A binder at this site has to cover a mostly polar surface, where acidic and basic side chains surround a short stretch of exposed backbone and only a little hydrophobic area. The target is an arachnid iron-binding, CDGSH-type zinc finger domain-containing protein, and the binder is a nanobody. Every structure and outcome here is a computed view of the interface, not something measured in a lab.

Target sequence: MPGNQEIYLNYLPWATTAIAVGYAIYMTLKTSSEEKKNDKINTKIDLQNSKVVTTCDIEDVGTKSVYCRCWKSSTFPKCDGSHNKHNEETGDNVGPLIIQKK

Starting nanobody: QVQLQESGGGLVQPGGSLRLSCAASGRTSGIIFMSWFRQAPGKEREFVAVANWNDDSTFYADSVQGRFTVSRDDAKNTVYLQMNSLKPEDTAVYYCAIELFTDDDDVEQYWGQGTQVTVSA

A model of the two together, with the target as the first chain:
């Protein structure tokens, strides 16, 4: 009769494969969970504040003012055109907010 | 319809300088930004610089900060890119782009055909 050693030899490659697959699944699930934590929109502006709020007096707008919606302007809250860099790097379609007095 | 004409490209030695021009023609009222991009062979297009038509501000990619200067001539609807201290990695096709208002408060973007800049010994 075939000994128990022949049965064990048939299962060893499968056992190591199952462990490797289980570890790969565990790592994939862990990585996916961590990616949810990185959905920050504001990565640059006043990060020490608990909330970034900007107020503008209507009298200060003048005839036309162009404001940032990409959160990357170096002249925030005014737009400096950095949405062009953001869009090129990410494939996004962000543009500014434009307020004008006719 | 807006058309962009780039010019000023060419072959230059490392450490040399070039000045690119991009003139906008057609329905050019309402310019917001004019900008420069570049694309090297086998690479993705990247942002280079932008001139703000509203407040004279400029913005640059980190890779060109301090070496390139963007400027404008409002009377000619023209943006310039002064490229100094050129390096072989600056070799690319340089594209001009424009963002401008329509009468409907929409923004349109147009692209030029590009001008070749080659930096080699």
């Amino acid at each position: 009769m075939p000994g128990n050693q022949e049965i064990y030899l048939n299962y060893l490659p499968w056992a190591t494969t199952a462990i490797a697959v289980g570890y790969a699944i565990y790592m994939t699930l862990k990585t996916s969970s961590e990616e949810k934590k990185n959905d920050k929109i504001n990565t640059k502006i006043d990060l020490q504040n608990s909330k970034v709020v900007t107020t503008c007096d209507i009298e200060d707008v003048g005839t036309k003012s162009v404001y940032c919606r990409c959160w990357k302007s170096s002249t925030f809250p005014k737009c400096d055109g950095s949405h062009n860099k953001h869009n090129e790097e990410t494939g996004d379609n962000v543009g500014p907010l434009i307020i004008q007095k006719k | 319809q807006v058309q962009l004409q780039e010019s000023g490209g060419g072959l230059v030695q490392p450490g040399g300088s070039l000045r690119l021009s991009c003139a906008a023609s057609g329905r050019t009222s309402g310019i917001i930004f004019m900008s420069w991009f570049r694309q090297a062979p086998g690479k993705e297009r990247e942002f280079v610089a932008v001139a703000n038509w509203n407040d004279d501000s400029t913005f640059y990619a980190d890779s060109v900060q301090g070496r390139f200067t963007v400027s404008r001539d409002d009377a000619k609807n023209t943006v310039y890119l002064q490229m100094n201290s050129l390096k072989p990695e600056d070799t690319a096709v340089y594209y001009c782009a424009i963002e401008l208002f329509t009468d409907d408060d929409d923004v349109e973007q147009y692209w030029g055909q590009g001008t070749q800049v080659t930096v080699s010994a």

Numbering runs sequentially along each chain, not by an antibody scheme. At the start, binder F33, V50, N52 and F59 gather around the target's C79–G81 loop. Binder F37, R45, F47 and E99 meet the S82–E88 helix, and binder F101 lies against target strand residues K64 and I98. Changes always refer to the binder, and each variant is compared with the working design, the best so far.

V50I, N54G and S57T in CDR2 — predicted call: worse. V50 sits against target G81, while N54 skims target K64 and V66 and S57 skims target D80. The variant cannot be placed reliably on the target. Extra bulk against the glycine or a looser CDR2 could be responsible, and the changes are dropped.

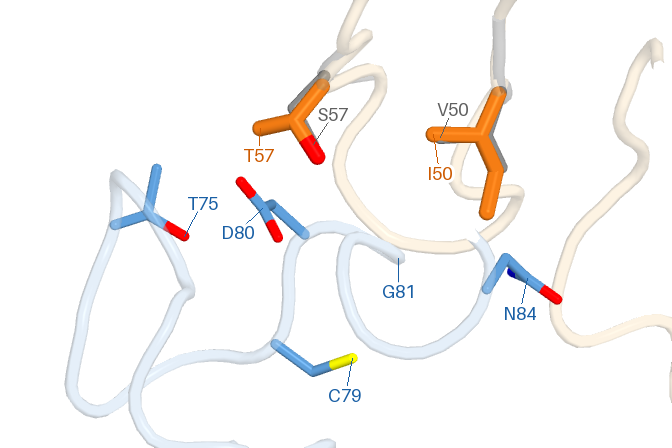
V50I and S57T laid onto the earlier pose near target D80 and G81, with old side chains gray, new ones orange and target residues blue. Only one of the repeated predictions is pictured each time, with dashes for its possible hydrogen bonds; a bond that most other predictions lack is treated as absent in the text.

Given F101L and D105N in CDR3, the variant is expected to far surpass the working design in binding. L101 keeps the hydrophobic contact with target I98 but leaves K64. D105 only grazes target Q100 and K102, whereas N105 hydrogen-bonds to Q100, and an amide can donate hydrogen bonds as well as accept them. Neither change can be credited alone, and both enter the working design.

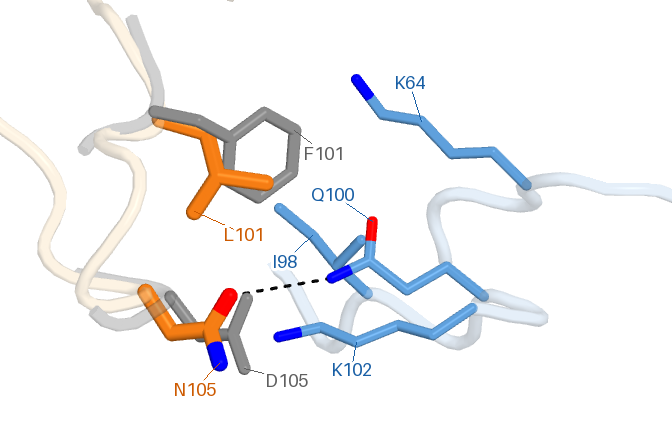
F101L and D105N beside target K64, I98, Q100 and K102.

Judged against the working design, F59H with L101Q confers greatly diminished predicted binding. F59 rests across target D80, S82 and K85, but the smaller, more polar H59 merely brushes S74, D80 and S82. Q101 stays against target I98 and adds hydrogen bonds to K64 and Q100. Binder R45 also loses its packing with target E88, and N54 with V66. The new bonds apparently cannot repay the lost packing, and neither change is kept.

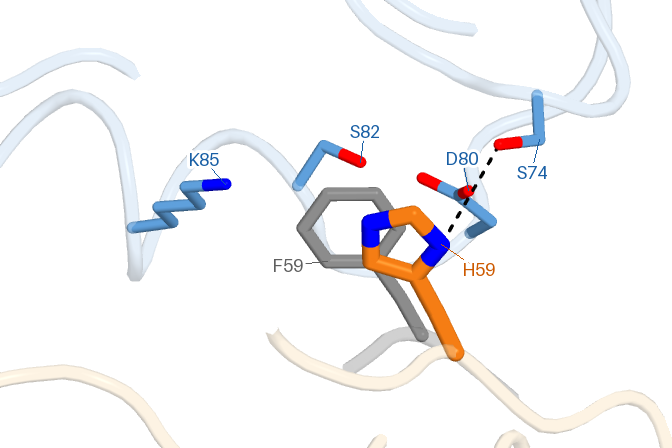
F59H beside target S74, D80, S82 and K85.

Predicted affinity after N54Q stands about level with that of the working design. Both amides lie against target V66, so the extra methylene seems to add little, although binder I32 now reaches V66 too. The working design keeps N54.

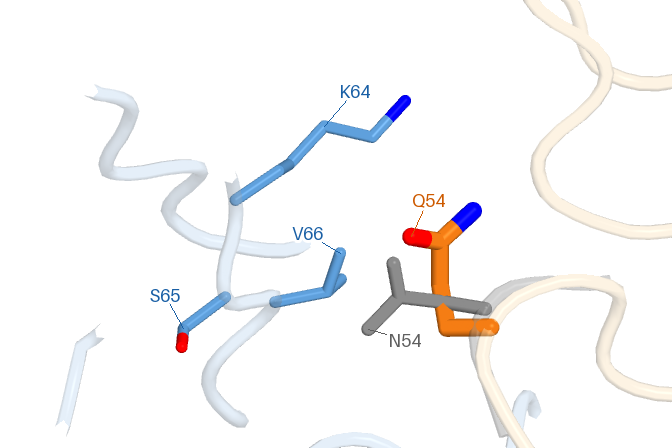
N54Q beside target K64, S65 and V66.

F33Y, S57Y and L101F — predicted call: far worse. F33 in CDR1 nestles among target C79, D80, G81 and H83, S57 borders the same loop, and L101 covers target I98. No dependable bound structure emerges. An added hydroxyl at 33 or a ring at 57 may crowd the loop, though the return to F101 could also contribute. All are discarded.

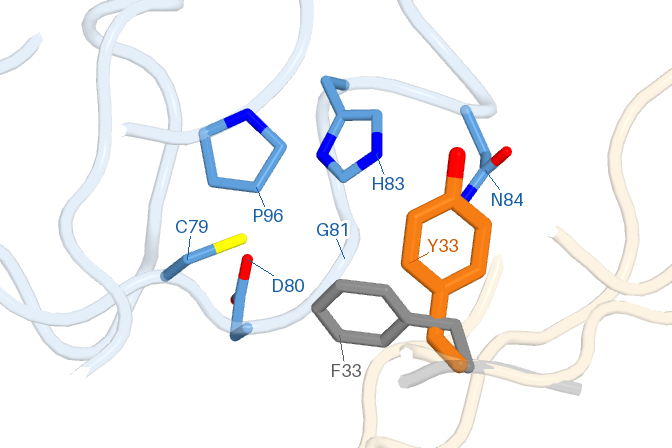
F33Y laid onto the earlier pose near target C79, D80, G81 and H83.

Given I32L, N52S and N54Q, the variant is expected to bind better than the working design. L32 in CDR1 settles against target I98, which I32 hardly reaches. S52 gives up N52's hydrogen bond to the target's C79 backbone, and Q54 maintains the V66 contact. Since N54Q alone makes no clear difference, fuller hydrophobic cover of I98 is a plausible cause, but the effect of S52 cannot be separated. All three are carried forward.

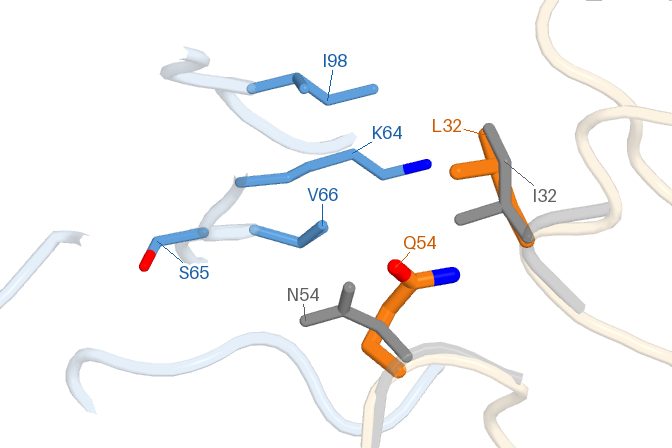
I32L and N54Q near target K64, V66 and I98.

Relative to the working design, T58K in CDR2 brings essentially no change in predicted binding. Threonine and lysine both make only glancing contact with target D80, and the added positive charge forms no salt bridge with it. T58 stays.

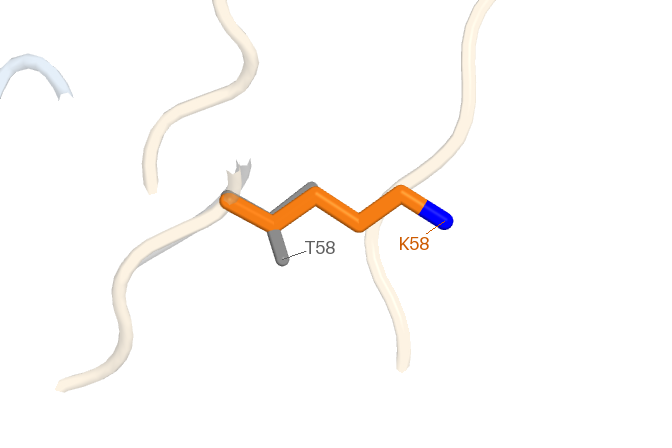
T58K, with no target residue close enough to draw.

Modelled affinity after L100R stays roughly level with that of the working design. Although this CDR3 position lies between the interface residues E99 and L101, neither side chain holds a contact with the target, which probably explains the tolerance. L100 stays.

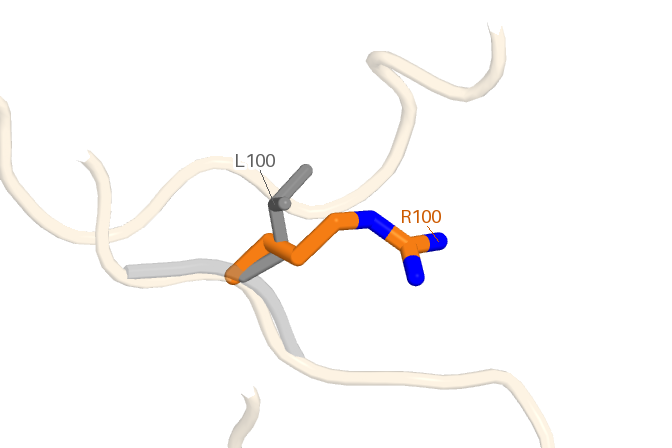
L100R, with no target residue within drawing range.

L101M — predicted call: no real difference. Methionine lies against target I98 as leucine does, suggesting that either aliphatic shape can cover this patch. The working design retains leucine.

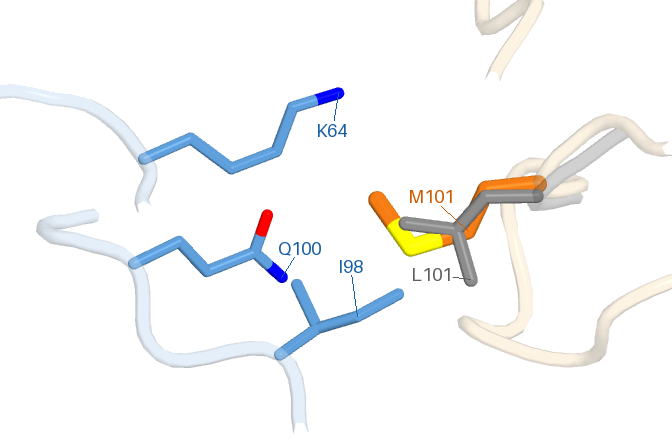
L101M beside target K64, I98 and Q100.

Given D106R, the variant is expected to roughly equal the working design in binding. Neither aspartate nor arginine engages the target persistently from this part of CDR3, so the reversed charge seems to have no partner to act on. D106 remains.

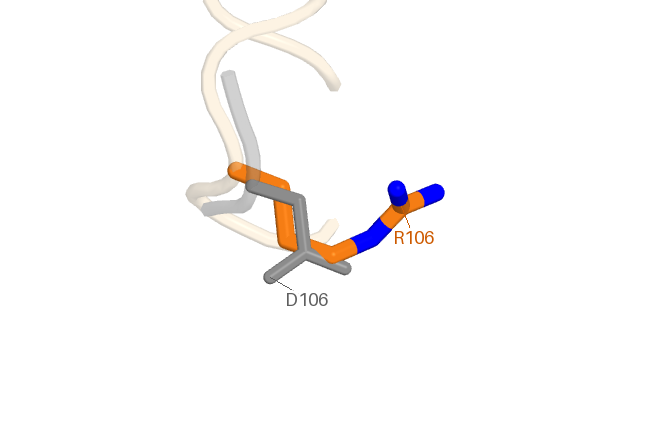
D106R, with no target residue near enough to show.

Judged against the working design, Q54D with Q109L leaves predicted binding about the same. D54 keeps the contact with target V66 and adds a salt bridge to K78. Meanwhile, L109 in CDR3 loses glutamine's faint contact with target N84, and binder F33 no longer packs against target D80. Gains and losses may cancel, or the salt bridge may be worth little in competition with water. Neither change is adopted.

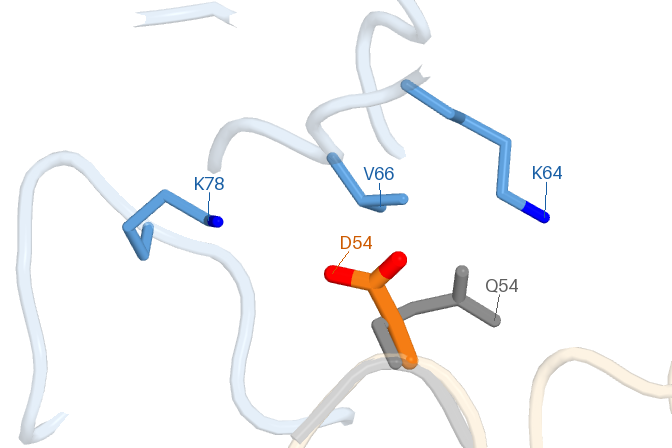
Q54D beside target K64, V66 and K78.

Computed affinity after Q109H stands about level with that of the working design. Histidine loses the marginal contact with target N84, which at this stage appears to contribute little. Q109 is retained.

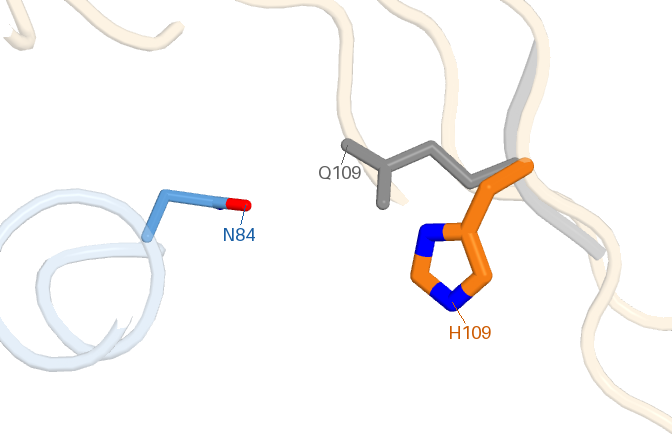
Q109H near target N84.

E108P in CDR3 — predicted call: better. Neither residue has a lasting contact with the target, but the neighbouring binder Q109 now hydrogen-bonds to target N84. Proline restricts the backbone and may hold the loop in a shape that presents Q109, though removing a negative charge could also matter. P108 joins the working design.

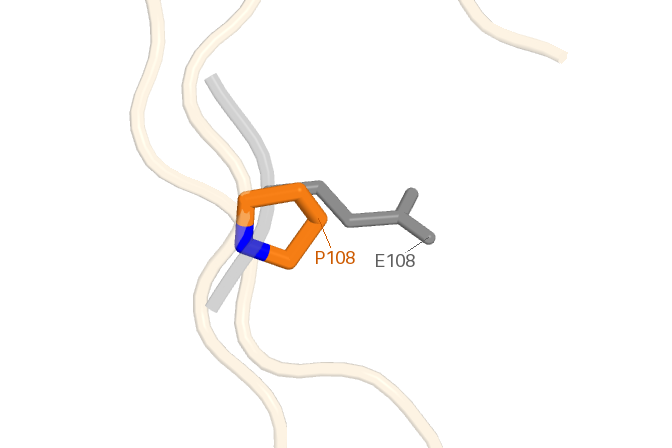
E108P, with no target residue close enough to draw.

Given E99D, the variant is expected to fall far short of the working design in binding. E99 in CDR3 hydrogen-bonds to target H83 and N84, and with aspartate the complex has no trustworthy arrangement. The charge is unchanged and the side chain is just one methylene shorter, so reach and geometry probably matter here. E99 stays.

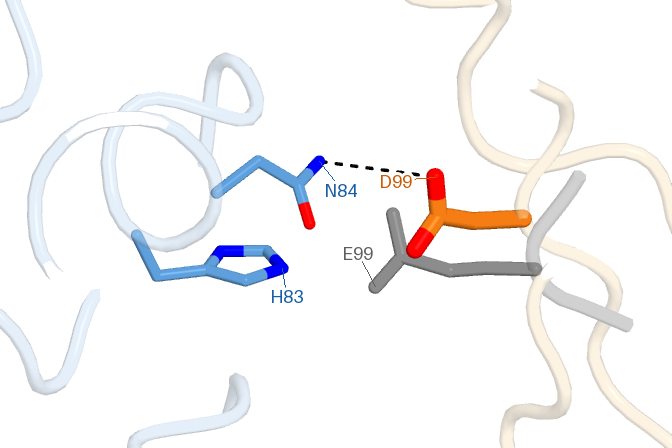
E99D near target H83 and N84.

Against the working design, V50Y with E99V confers sharply reduced predicted binding. The nanobody takes up a different pose. Y50 leaves target G81 and only skirts K78 and C79, while V99 lacks the hydrogen bonds to target H83 and N84 and just grazes G81. The large ring, the loss of the carboxylate or both could displace the binder. Neither change is kept.

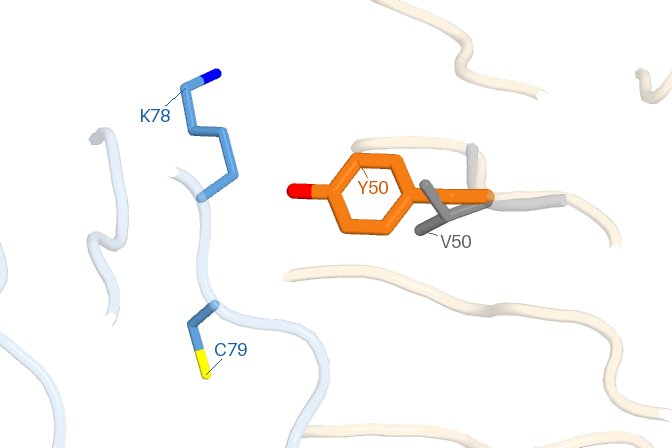
V50Y near target K78 and C79, with the old binder laid onto the new pose.

Predicted affinity after S35D and S57D stands far below that of the working design. S35 in CDR1 lies at the edge of target N84, and S57 by now sits against target D80. The variant finds no reliable placement. D57 may repel D80, and D35 may bring a poorly solvated charge into the interface. Both serines remain.

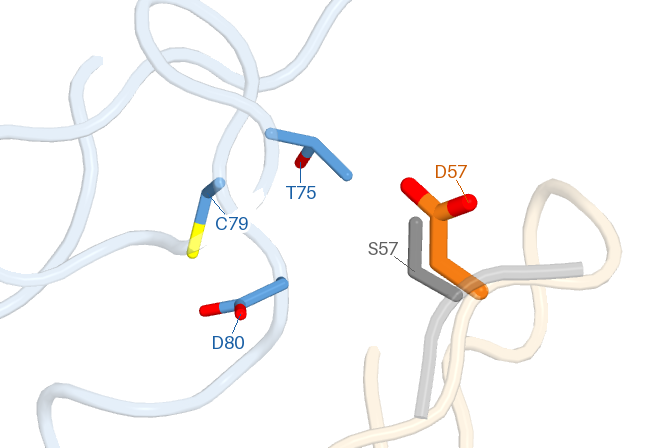
S57D near target T75, C79 and D80.

V50M with N105F — predicted call: far worse. In the working design, V50 fits against target G81 and N105 hydrogen-bonds to target Q100 and K102. The variant yields no convincing complex. Methionine may be too long for the space, and a phenyl ring cannot replace the amide's hydrogen bonds. Both changes are dropped.

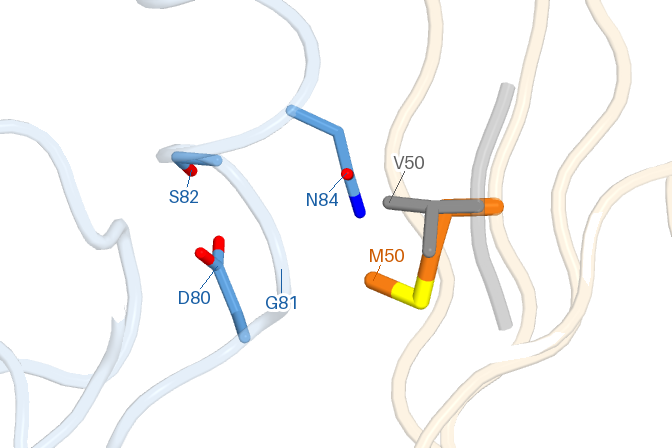
V50M near target D80, G81, S82 and N84.

The best design overall carries I32L, N52S, N54Q, F101L, D105N and E108P. It is predicted to bind far better than the starting nanobody, with moderate confidence in the modelled interface.

Final sequence: QVQLQESGGGLVQPGGSLRLSCAASGRTSGILFMSWFRQAPGKEREFVAVASWQDDSTFYADSVQGRFTVSRDDAKNTVYLQMNSLKPEDTAVYYCAIELLTDDNDVPQYWGQGTQVTVSA

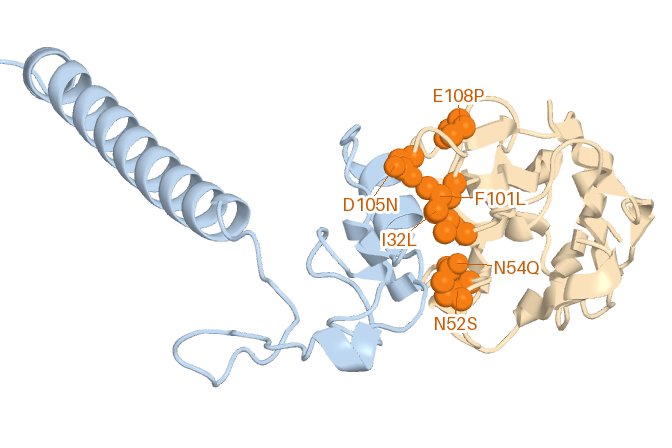
The whole final complex, with the target pale blue, the binder pale orange and side chains that differ from the start as orange spheres.

Around the target's C79–G81 loop, the predictions favor phenylalanine at binder positions 33 and 59, a compact valine at 50 and a small, neutral serine at 57. Every variant that enlarges 50 or 57 fares worse, though always alongside other changes. At the target helix, the clearest preference is for full-length glutamate at binder 99, reaching H83 and N84. Binder F37 and F47 pack along that helix and R45 pairs with target E88, but these framework positions are untested.

On the target strands, the predictions favor leucine or methionine at binder 101 over I98, and an amide at 105 for Q100 and K102. Leucine at 32 is favored as part of a combination, and proline at 108 appears to help indirectly by setting up binder Q109 against target N84. Position 54 tolerates several polar side chains beside target V66, while added positive charge at 58, 100 or 106 brings no predicted gain. The main things to avoid are shortening E99, crowding the target loop, placing an acid next to target D80 and trading established packing for extra polar contacts.